Scientist: The target is the protein component of Campylobacter ribonuclease P: MAKYARIRLNAEFSTIYKNAKKWHCEHASVYFLANENELKFAPVASKKIGNAIKRNKAKRRLRAVFASLYPKLKNGSYIITAKQSLISAPFSDLSKNLIWSISKIGAFK

The starting binder is a nanobody: QLQLVESGGGLVQAGGSLRLSCTASGFALAMGWFRQGPGKEREFVASINTFNGEATYADSVKGRFTISRDNAKNTLYLQMNSLKSEDTAVYYCATPLYYDDFIEDPKYYDYWGKGTRVTVSS

Predicted complex (target, then binder):
Amino acid sequence: MAKYARIRLNAEFSTIYKNAKKWHCEHASVYFLANENELKFAPVASKKIGNAIKRNKAKRRLRAVFASLYPKLKNGSYIITAKQSLISAPFSDLSKNLIWSISKIGAFK
Amino acid sequence: QLQLVESGGGLVQAGGSLRLSCTASGFALAMGWFRQGPGKEREFVASINTFNGEATYADSVKGRFTISRDNAKNTLYLQMNSLKSEDTAVYYCATPLYYDDFIEDPKYYDYWGKGTRVTVSS
Repeated sequence: MAKYARIRLNAEFSTIYKNAKKWHCEHASVYFLANENELKFAPVASKKIGNAIKRNKAKRRLRAVFASLYPKLKNGSYIITAKQSLISAPFSDLSKNLIWSISKIGAFK
Repeated sequence: QLQLVESGGGLVQAGGSLRLSCTASGFALAMGWFRQGPGKEREFVASINTFNGEATYADSVKGRFTISRDNAKNTLYLQMNSLKSEDTAVYYCATPLYYDDFIEDPKYYDYWGKGTRVTVSS
């Protein structure tokens, strides 16, 4: 099963956003802050996405892709924010977006 | 421990403007303003994501109030225009300990300032 912690603290999100490497794609943005001691993840969906049902769907889709990728990732904190188009995007397109973003920010092992 | 200090409250005539300030002793991604009028429960006014500036407003203040943040000064602002007697309240700056979707519910905020009083006279 997945072996990563969740990013929860308000201050922790602020620190990651301020200092992370980032890449913006069609369906999502990836923020990565390197830390050799831990692997942490948070999916983010703002109110622009829609109601709670749509935001939860966006988060579930991001979790599913992250779960397939995390064994190949460098340690650190990952925030992945959904764009509005994520809800209706084919799963393969979302996966390609995340793989490409992670490659561009240098976060693959 | 995050500490929040509000200022800028006062007496103002209806139709007037005030700008409230909140200085924070630490970093927070989500910050908000709440208010409590006489005999009422504390209610949401506005919130902001301090990284990207995305703001959410209560319907009662949309178009009249603007939330903003000066990250260099670690200061949150609430610009209040076209003030009405209904806006009379103690205004509170607040932050949650955990980042979450429930930014409009005061129960999910952990750190509160002492408040600053705004009185709107007719």

Where do they meet?

Colleague: Every structure and binding effect discussed here is a computational prediction rather than a measurement. Numbering runs sequentially along each chain, with no antibody scheme. The site includes the target's loop residues R8 and L9, helical residues N10, F13, S14 and Y17, and Y31 on a strand. Binder residues 29, 30, 96 and 97 hydrogen-bond to N10 through their backbones, while binder Y98 and Y99 lie by R8. Binder F51 rests against the target's two tyrosines, and binder E54 and D101 form salt bridges with target K48 and K59, respectively.

Scientist: What does A30L do in the binder?

Colleague: Predicted binding is improved, making this mutant the best design so far. Position 30 keeps its backbone hydrogen bond to target N10. Binder L29 adds a backbone-to-backbone bond with N10, and binder P96 now packs against it. A salt bridge forms between binder D100 and target K59, while the one between binder E54 and target K48 disappears. Leucine gains no contact itself, so it may help by settling the neighboring loops.

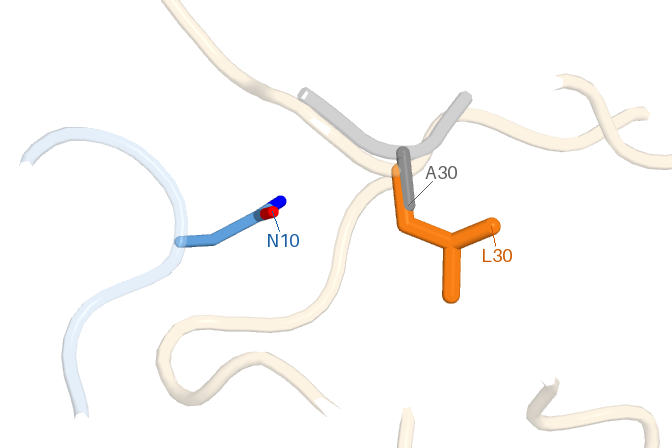
A30L beside target N10, with the old side chain in gray, the new one in orange and target residues in blue. Only one of the repeated predictions is pictured each time, with dashes for its possible hydrogen bonds; some don't hold up in repeat predictions, and the text doesn't count them.

Scientist: With L30 in place, what about L29F?

Colleague: The predicted effect is strongly negative, so L29 stays. Leucine lies against F13, S14 and Y17 on the target helix. Phenylalanine touches these and N10 too, and binder T95 gains a hydrogen bond to N10, but position 29 loses its backbone-to-backbone bond there. The ring may be too bulky to let the backbone sit as before.

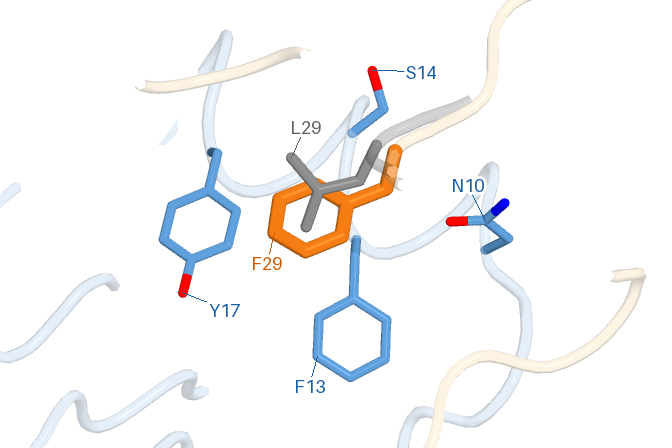
L29F with target N10, F13, S14 and Y17.

Scientist: How does P96N/Y99Q fare?

Colleague: It ranks far lower. Binder P96 and Y99 both packed against target N10, and Y99 also touched F13 and bonded to the backbone of R8. The mutant has no reliable bound arrangement, so its contacts are unknown. Losing proline's rigidity or tyrosine's aromatic surface could each matter.

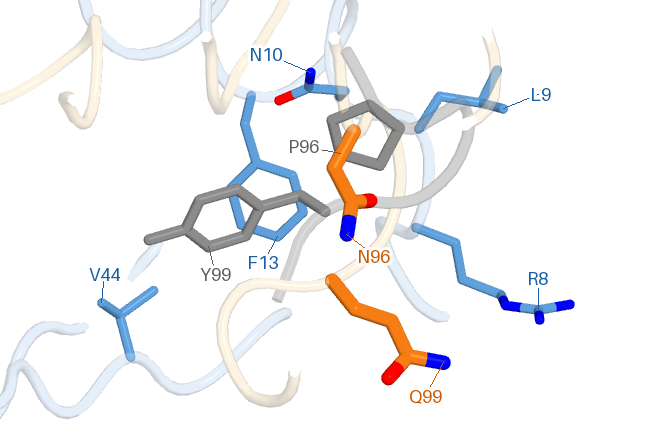
P96N/Y99Q laid onto the earlier design's pose, with target R8, N10 and F13.

Scientist: And L29F/Y99F?

Colleague: Predicted binding is greatly reduced. The original residues both touched target F13 and made backbone bonds, whereas this mutant cannot be placed with confidence. L29F was already very unfavorable alone, so this says little about removing the hydroxyl of binder Y99.

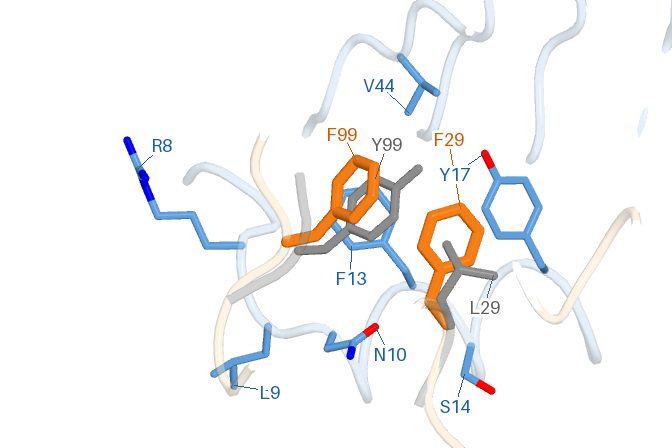
L29F/Y99F with target R8, N10, F13, S14 and Y17.

Scientist: What happens with Y98E?

Colleague: The mutant ranks lower, and Y98 is kept. Tyrosine covers target R8 and L9, while glutamate touches only R8. An acid might seem a natural partner for arginine, but no salt bridge appears. It may pay the cost of shedding water with little in return.

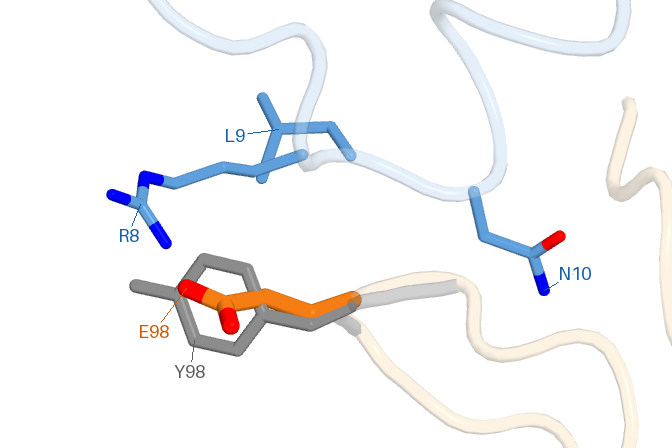
Y98E with target R8, L9 and N10.

Scientist: What about P96S/L97F?

Colleague: That pair has a large negative predicted effect. Both original residues bonded to target N10 through their backbones, and binder L97 leaned on target L9. No dependable pose emerges for the mutant. Serine may loosen a loop that proline held in shape, though this pair alone cannot assign the blame.

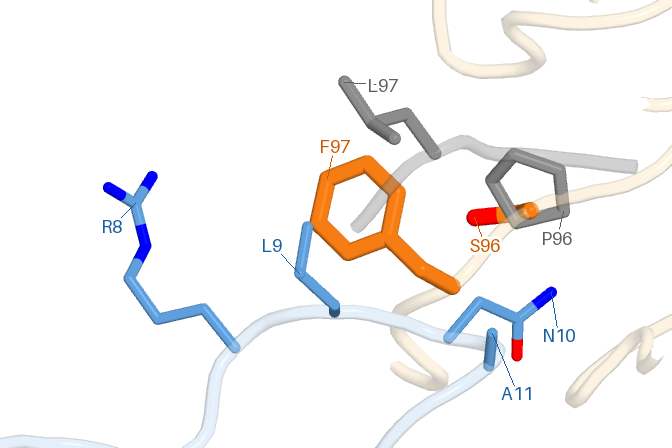
P96S/L97F laid onto the earlier design's pose, with target R8, L9, N10 and A11.

Scientist: How does F51H compare?

Colleague: It ranks higher and joins A30L in the best design so far. Histidine preserves phenylalanine's packing against target Y17 and Y31 and adds a hydrogen bond to Y31. A ring containing polar nitrogens plausibly suits these tyrosines, which offer both flat surfaces and hydroxyl groups.

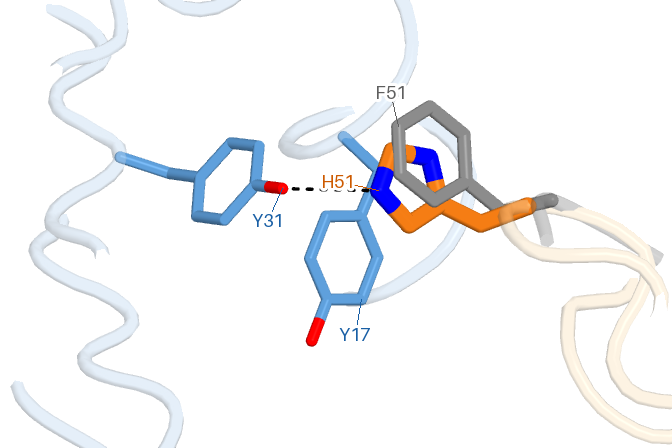
F51H with target Y17 and Y31.

Scientist: From there, what does L30H do?

Colleague: Predicted binding is sharply reduced, so L30 remains. The backbone bond to target N10 survives, but binder Y99 no longer packs against N10. That small change hardly explains so large an effect. Since leucine outranks both alanine and histidine, a sizable nonpolar side chain may best support the binding loops.

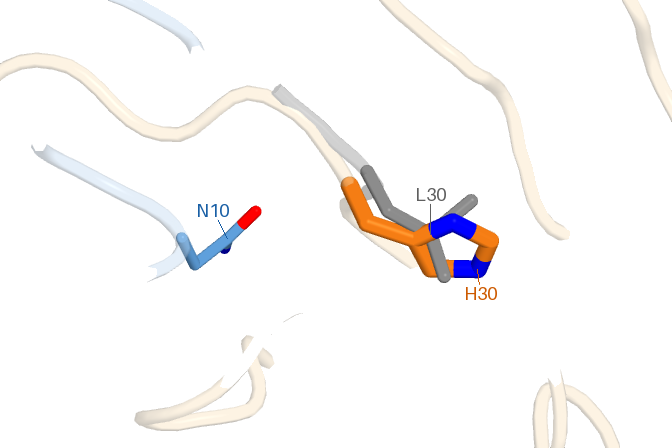
L30H with target N10.

Scientist: And L97F by itself?

Colleague: Predicted binding is essentially unchanged, and the edit is not carried forward. Either side chain rests on target L9, with the same backbone-to-backbone bond to N10. This tolerance points toward P96S as the trouble in the earlier pair, although the binder then had F51.

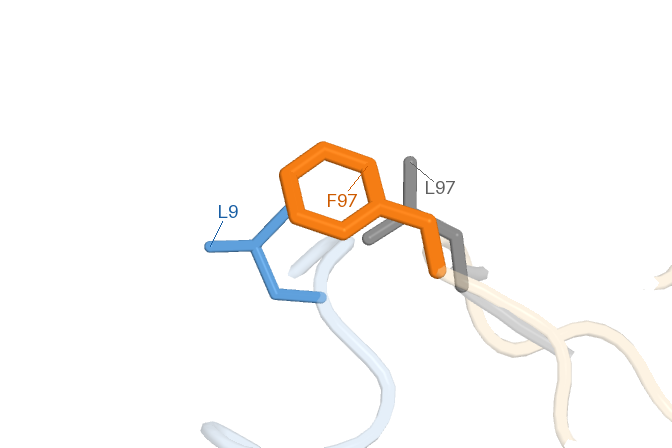
L97F with target L9.

Scientist: What comes of H51N/Y99A?

Colleague: It ranks far below the best design so far. Asparagine still touches target Y17 but loses both the packing and the hydrogen bond with Y31. Alanine retains the backbone bond to target R8 and contact with F13, yet neither it nor binder P96 packs against N10. Removing two rings appears to thin both patches, and their separate costs are unknown.

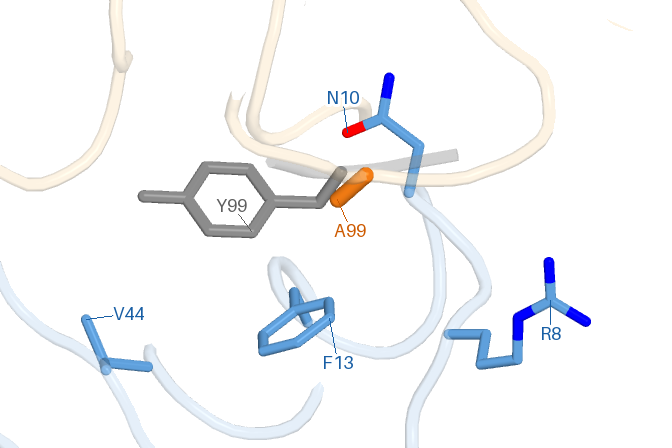
The Y99A edit with target R8, N10, F13 and V44.

Scientist: What does Y98E do now that the binder has H51?

Colleague: The predicted effect is again negative. As before, glutamate keeps contact with target R8 and gives up L9. The change at binder position 51 does not seem to alter this position's preference.

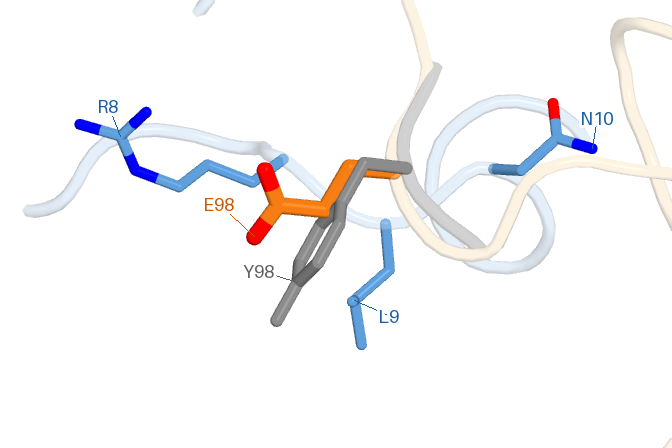
Y98E beside target R8, L9 and N10.

Scientist: And Y98S/Y99E?

Colleague: This mutant ranks much lower. The two binder tyrosines together covered target R8, L9, N10 and F13, and their replacements yield no trustworthy pose. A small polar residue and an acid probably cannot supply that packing surface, though neither edit is isolated here.

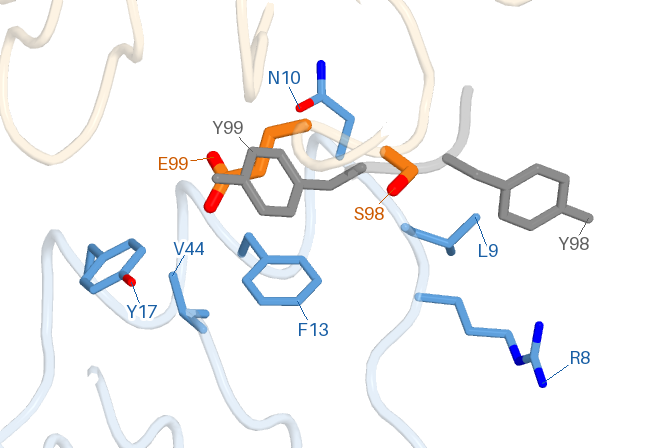
Y98S/Y99E laid onto the earlier design's pose, with target R8, L9, N10 and F13.

Scientist: How about T95S?

Colleague: The predicted effect is about neutral, so T95 stays. Threonine only grazes target N10 in this design, while serine hydrogen-bonds to it. An extra hydrogen bond need not bring a net gain, perhaps because the same groups could otherwise bond to water.

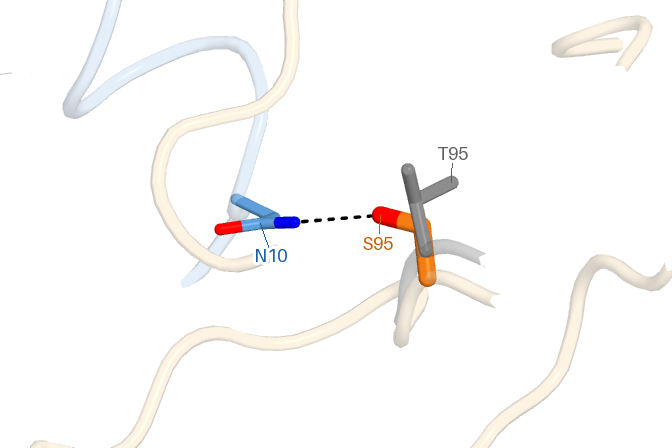
T95S with target N10.

Scientist: What is the effect of A28G/L97K?

Colleague: The predicted effect is positive, and both edits enter the best design so far. Alanine only brushed target N10 and S14, and glycine similarly skims those and A11. Lysine keeps the backbone bond to N10 and the packing on target L9, presumably through its hydrocarbon stem. Binder T95 gains a hydrogen bond to N10, while binder L29 loses contact with S14. Glycine may let its loop adjust, but neither edit can be credited separately.

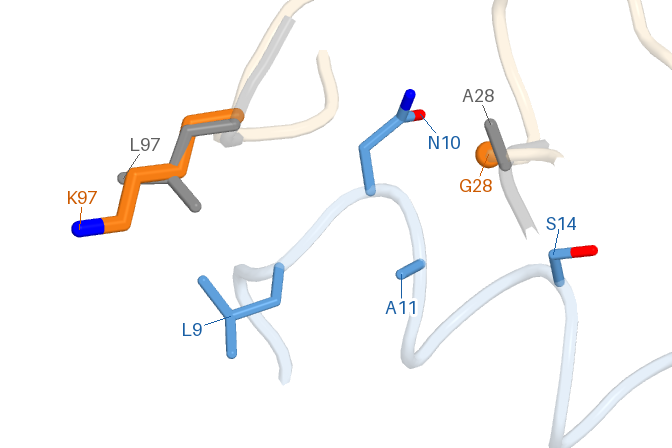
A28G/L97K with target L9, N10, A11 and S14.

Scientist: On that design, what does P96E do?

Colleague: It greatly reduces predicted binding. Proline packed against target N10 and bonded to it through the backbone, whereas the glutamate mutant has no convincing placement. This single edit isolates position 96, and it agrees with both pairs that removed the proline. The ring probably helps shape the loop around N10.

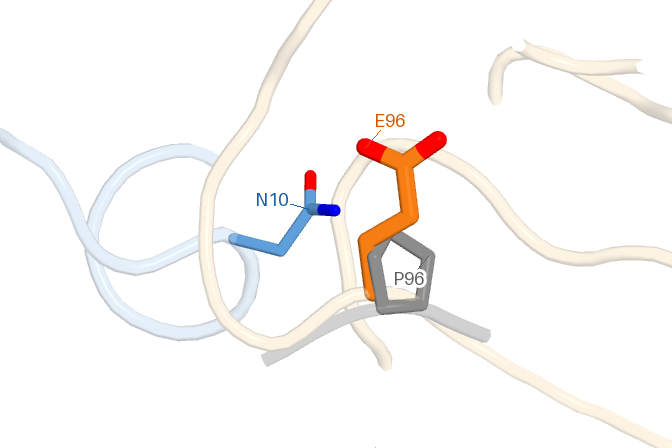
P96E with target N10.

Scientist: And G28S/D101M?

Colleague: The predicted effect is strongly negative. Serine gains a hydrogen bond to target N10, but methionine loses aspartate's salt bridge to target K59 and finds no lasting partner. Elsewhere, binder F27 and L29 gain contacts with target K18 and S14, while binder E54, Y99 and F102 lose contacts with target S46, N10 and K47, respectively. The missing charge, a shift caused by serine, or both could be responsible.

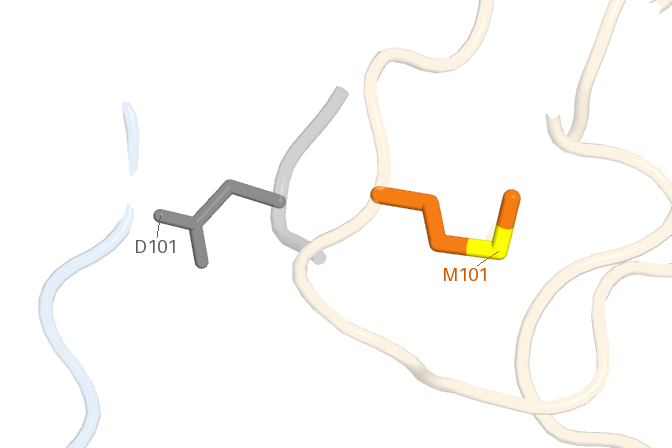
The D101M edit, with the old binder laid onto the new pose and no target residue near enough to draw.

Scientist: How does Y98L fare?

Colleague: It ranks about the same, and Y98 is retained. Leucine touches target R8 but loses L9, and binder T56 loses a hydrogen bond to target K47. Glutamate also lost L9 and ranked lower, so that contact alone is unlikely to explain the difference. An uncharged packing surface beside R8 may matter more.

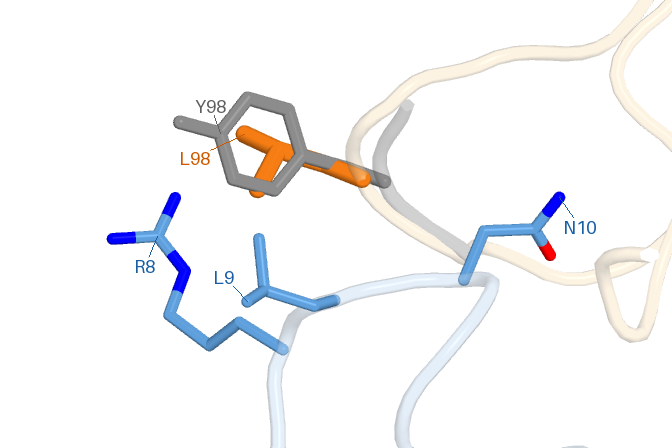
Y98L with target R8, L9 and N10.

Scientist: What about G28T?

Colleague: Predicted binding is much reduced, so G28 stays. Where glycine scarcely met the target, threonine hydrogen-bonds to N10, and binder F27 and L29 gain packing against target K18 and S14. These added contacts do not explain the loss. A branched side chain may strain a loop shape that glycine adopts easily.

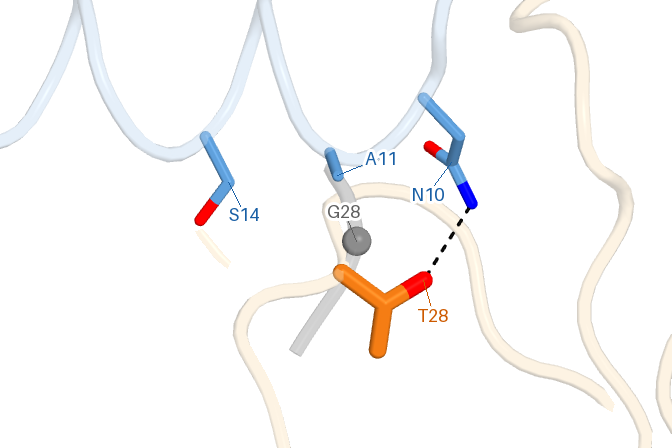
G28T with target N10, A11 and S14.

Scientist: And G28T/K97R?

Colleague: It ranks far lower than the best design so far. Threonine again bonds to target N10, and binder F27 again reaches target K18. Arginine keeps the backbone bond to N10 but loses lysine's packing on L9, and binder L29 loses its backbone-to-backbone bond with N10. G28T alone was enough for a large drop, so arginine's share is uncertain.

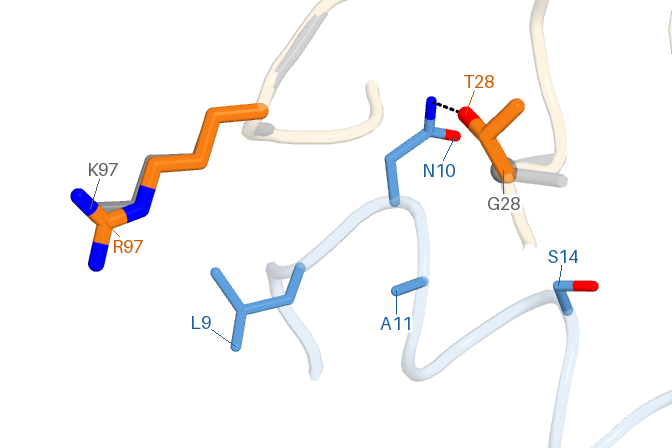
G28T/K97R with target L9, N10, A11 and S14.

Scientist: Which design ranks highest overall?

Colleague: The one carrying A28G/A30L/F51H/L97K. It ranks far above the start, and its interface is predicted with confidence. Its sequence is: QLQLVESGGGLVQAGGSLRLSCTASGFGLLMGWFRQGPGKEREFVASINTHNGEATYADSVKGRFTISRDNAKNTLYLQMNSLKSEDTAVYYCATPKYYDDFIEDPKYYDYWGKGTRVTVSS

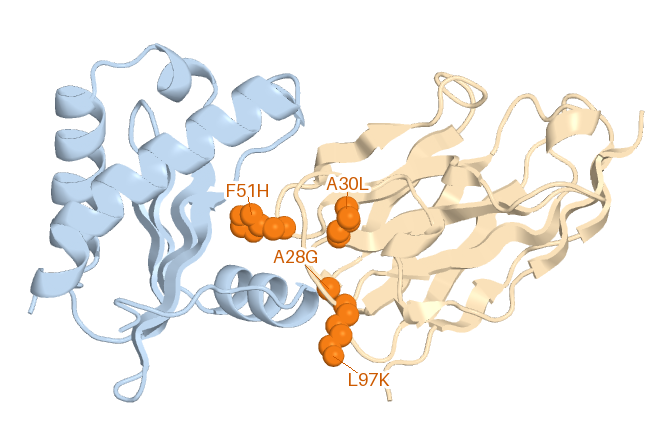
The whole final complex, with the target in pale blue, the binder in pale orange and side chains that differ from the start as orange spheres.

Scientist: What does this target want from a binder?

Colleague: The predictions favor loops that surround target N10 with backbone hydrogen bonds, from binder positions 29, 30, 96 and 97. They favor leucine at 29 against target F13 and Y17, leucine at 30, and proline at 96. Glycine at 28 and lysine at 97 are favored as a pair, though leucine and phenylalanine at 97 also pack against target L9.

Around that center, they favor histidine at binder position 51 to pack and hydrogen-bond with target Y31, and tyrosine or leucine at 98 against target R8. Binder Y99, by target R8, N10 and F13, and binder D101, opposite target K59, look worth keeping, although both were changed only in pairs.

In the binder, the predictions disfavor phenylalanine at 29, histidine at 30, threonine at 28, glutamate at 98 and replacing P96. Extra contacts alone do not ensure a higher rank, and side chains that preserve the backbone's fit around target N10 appear to matter more.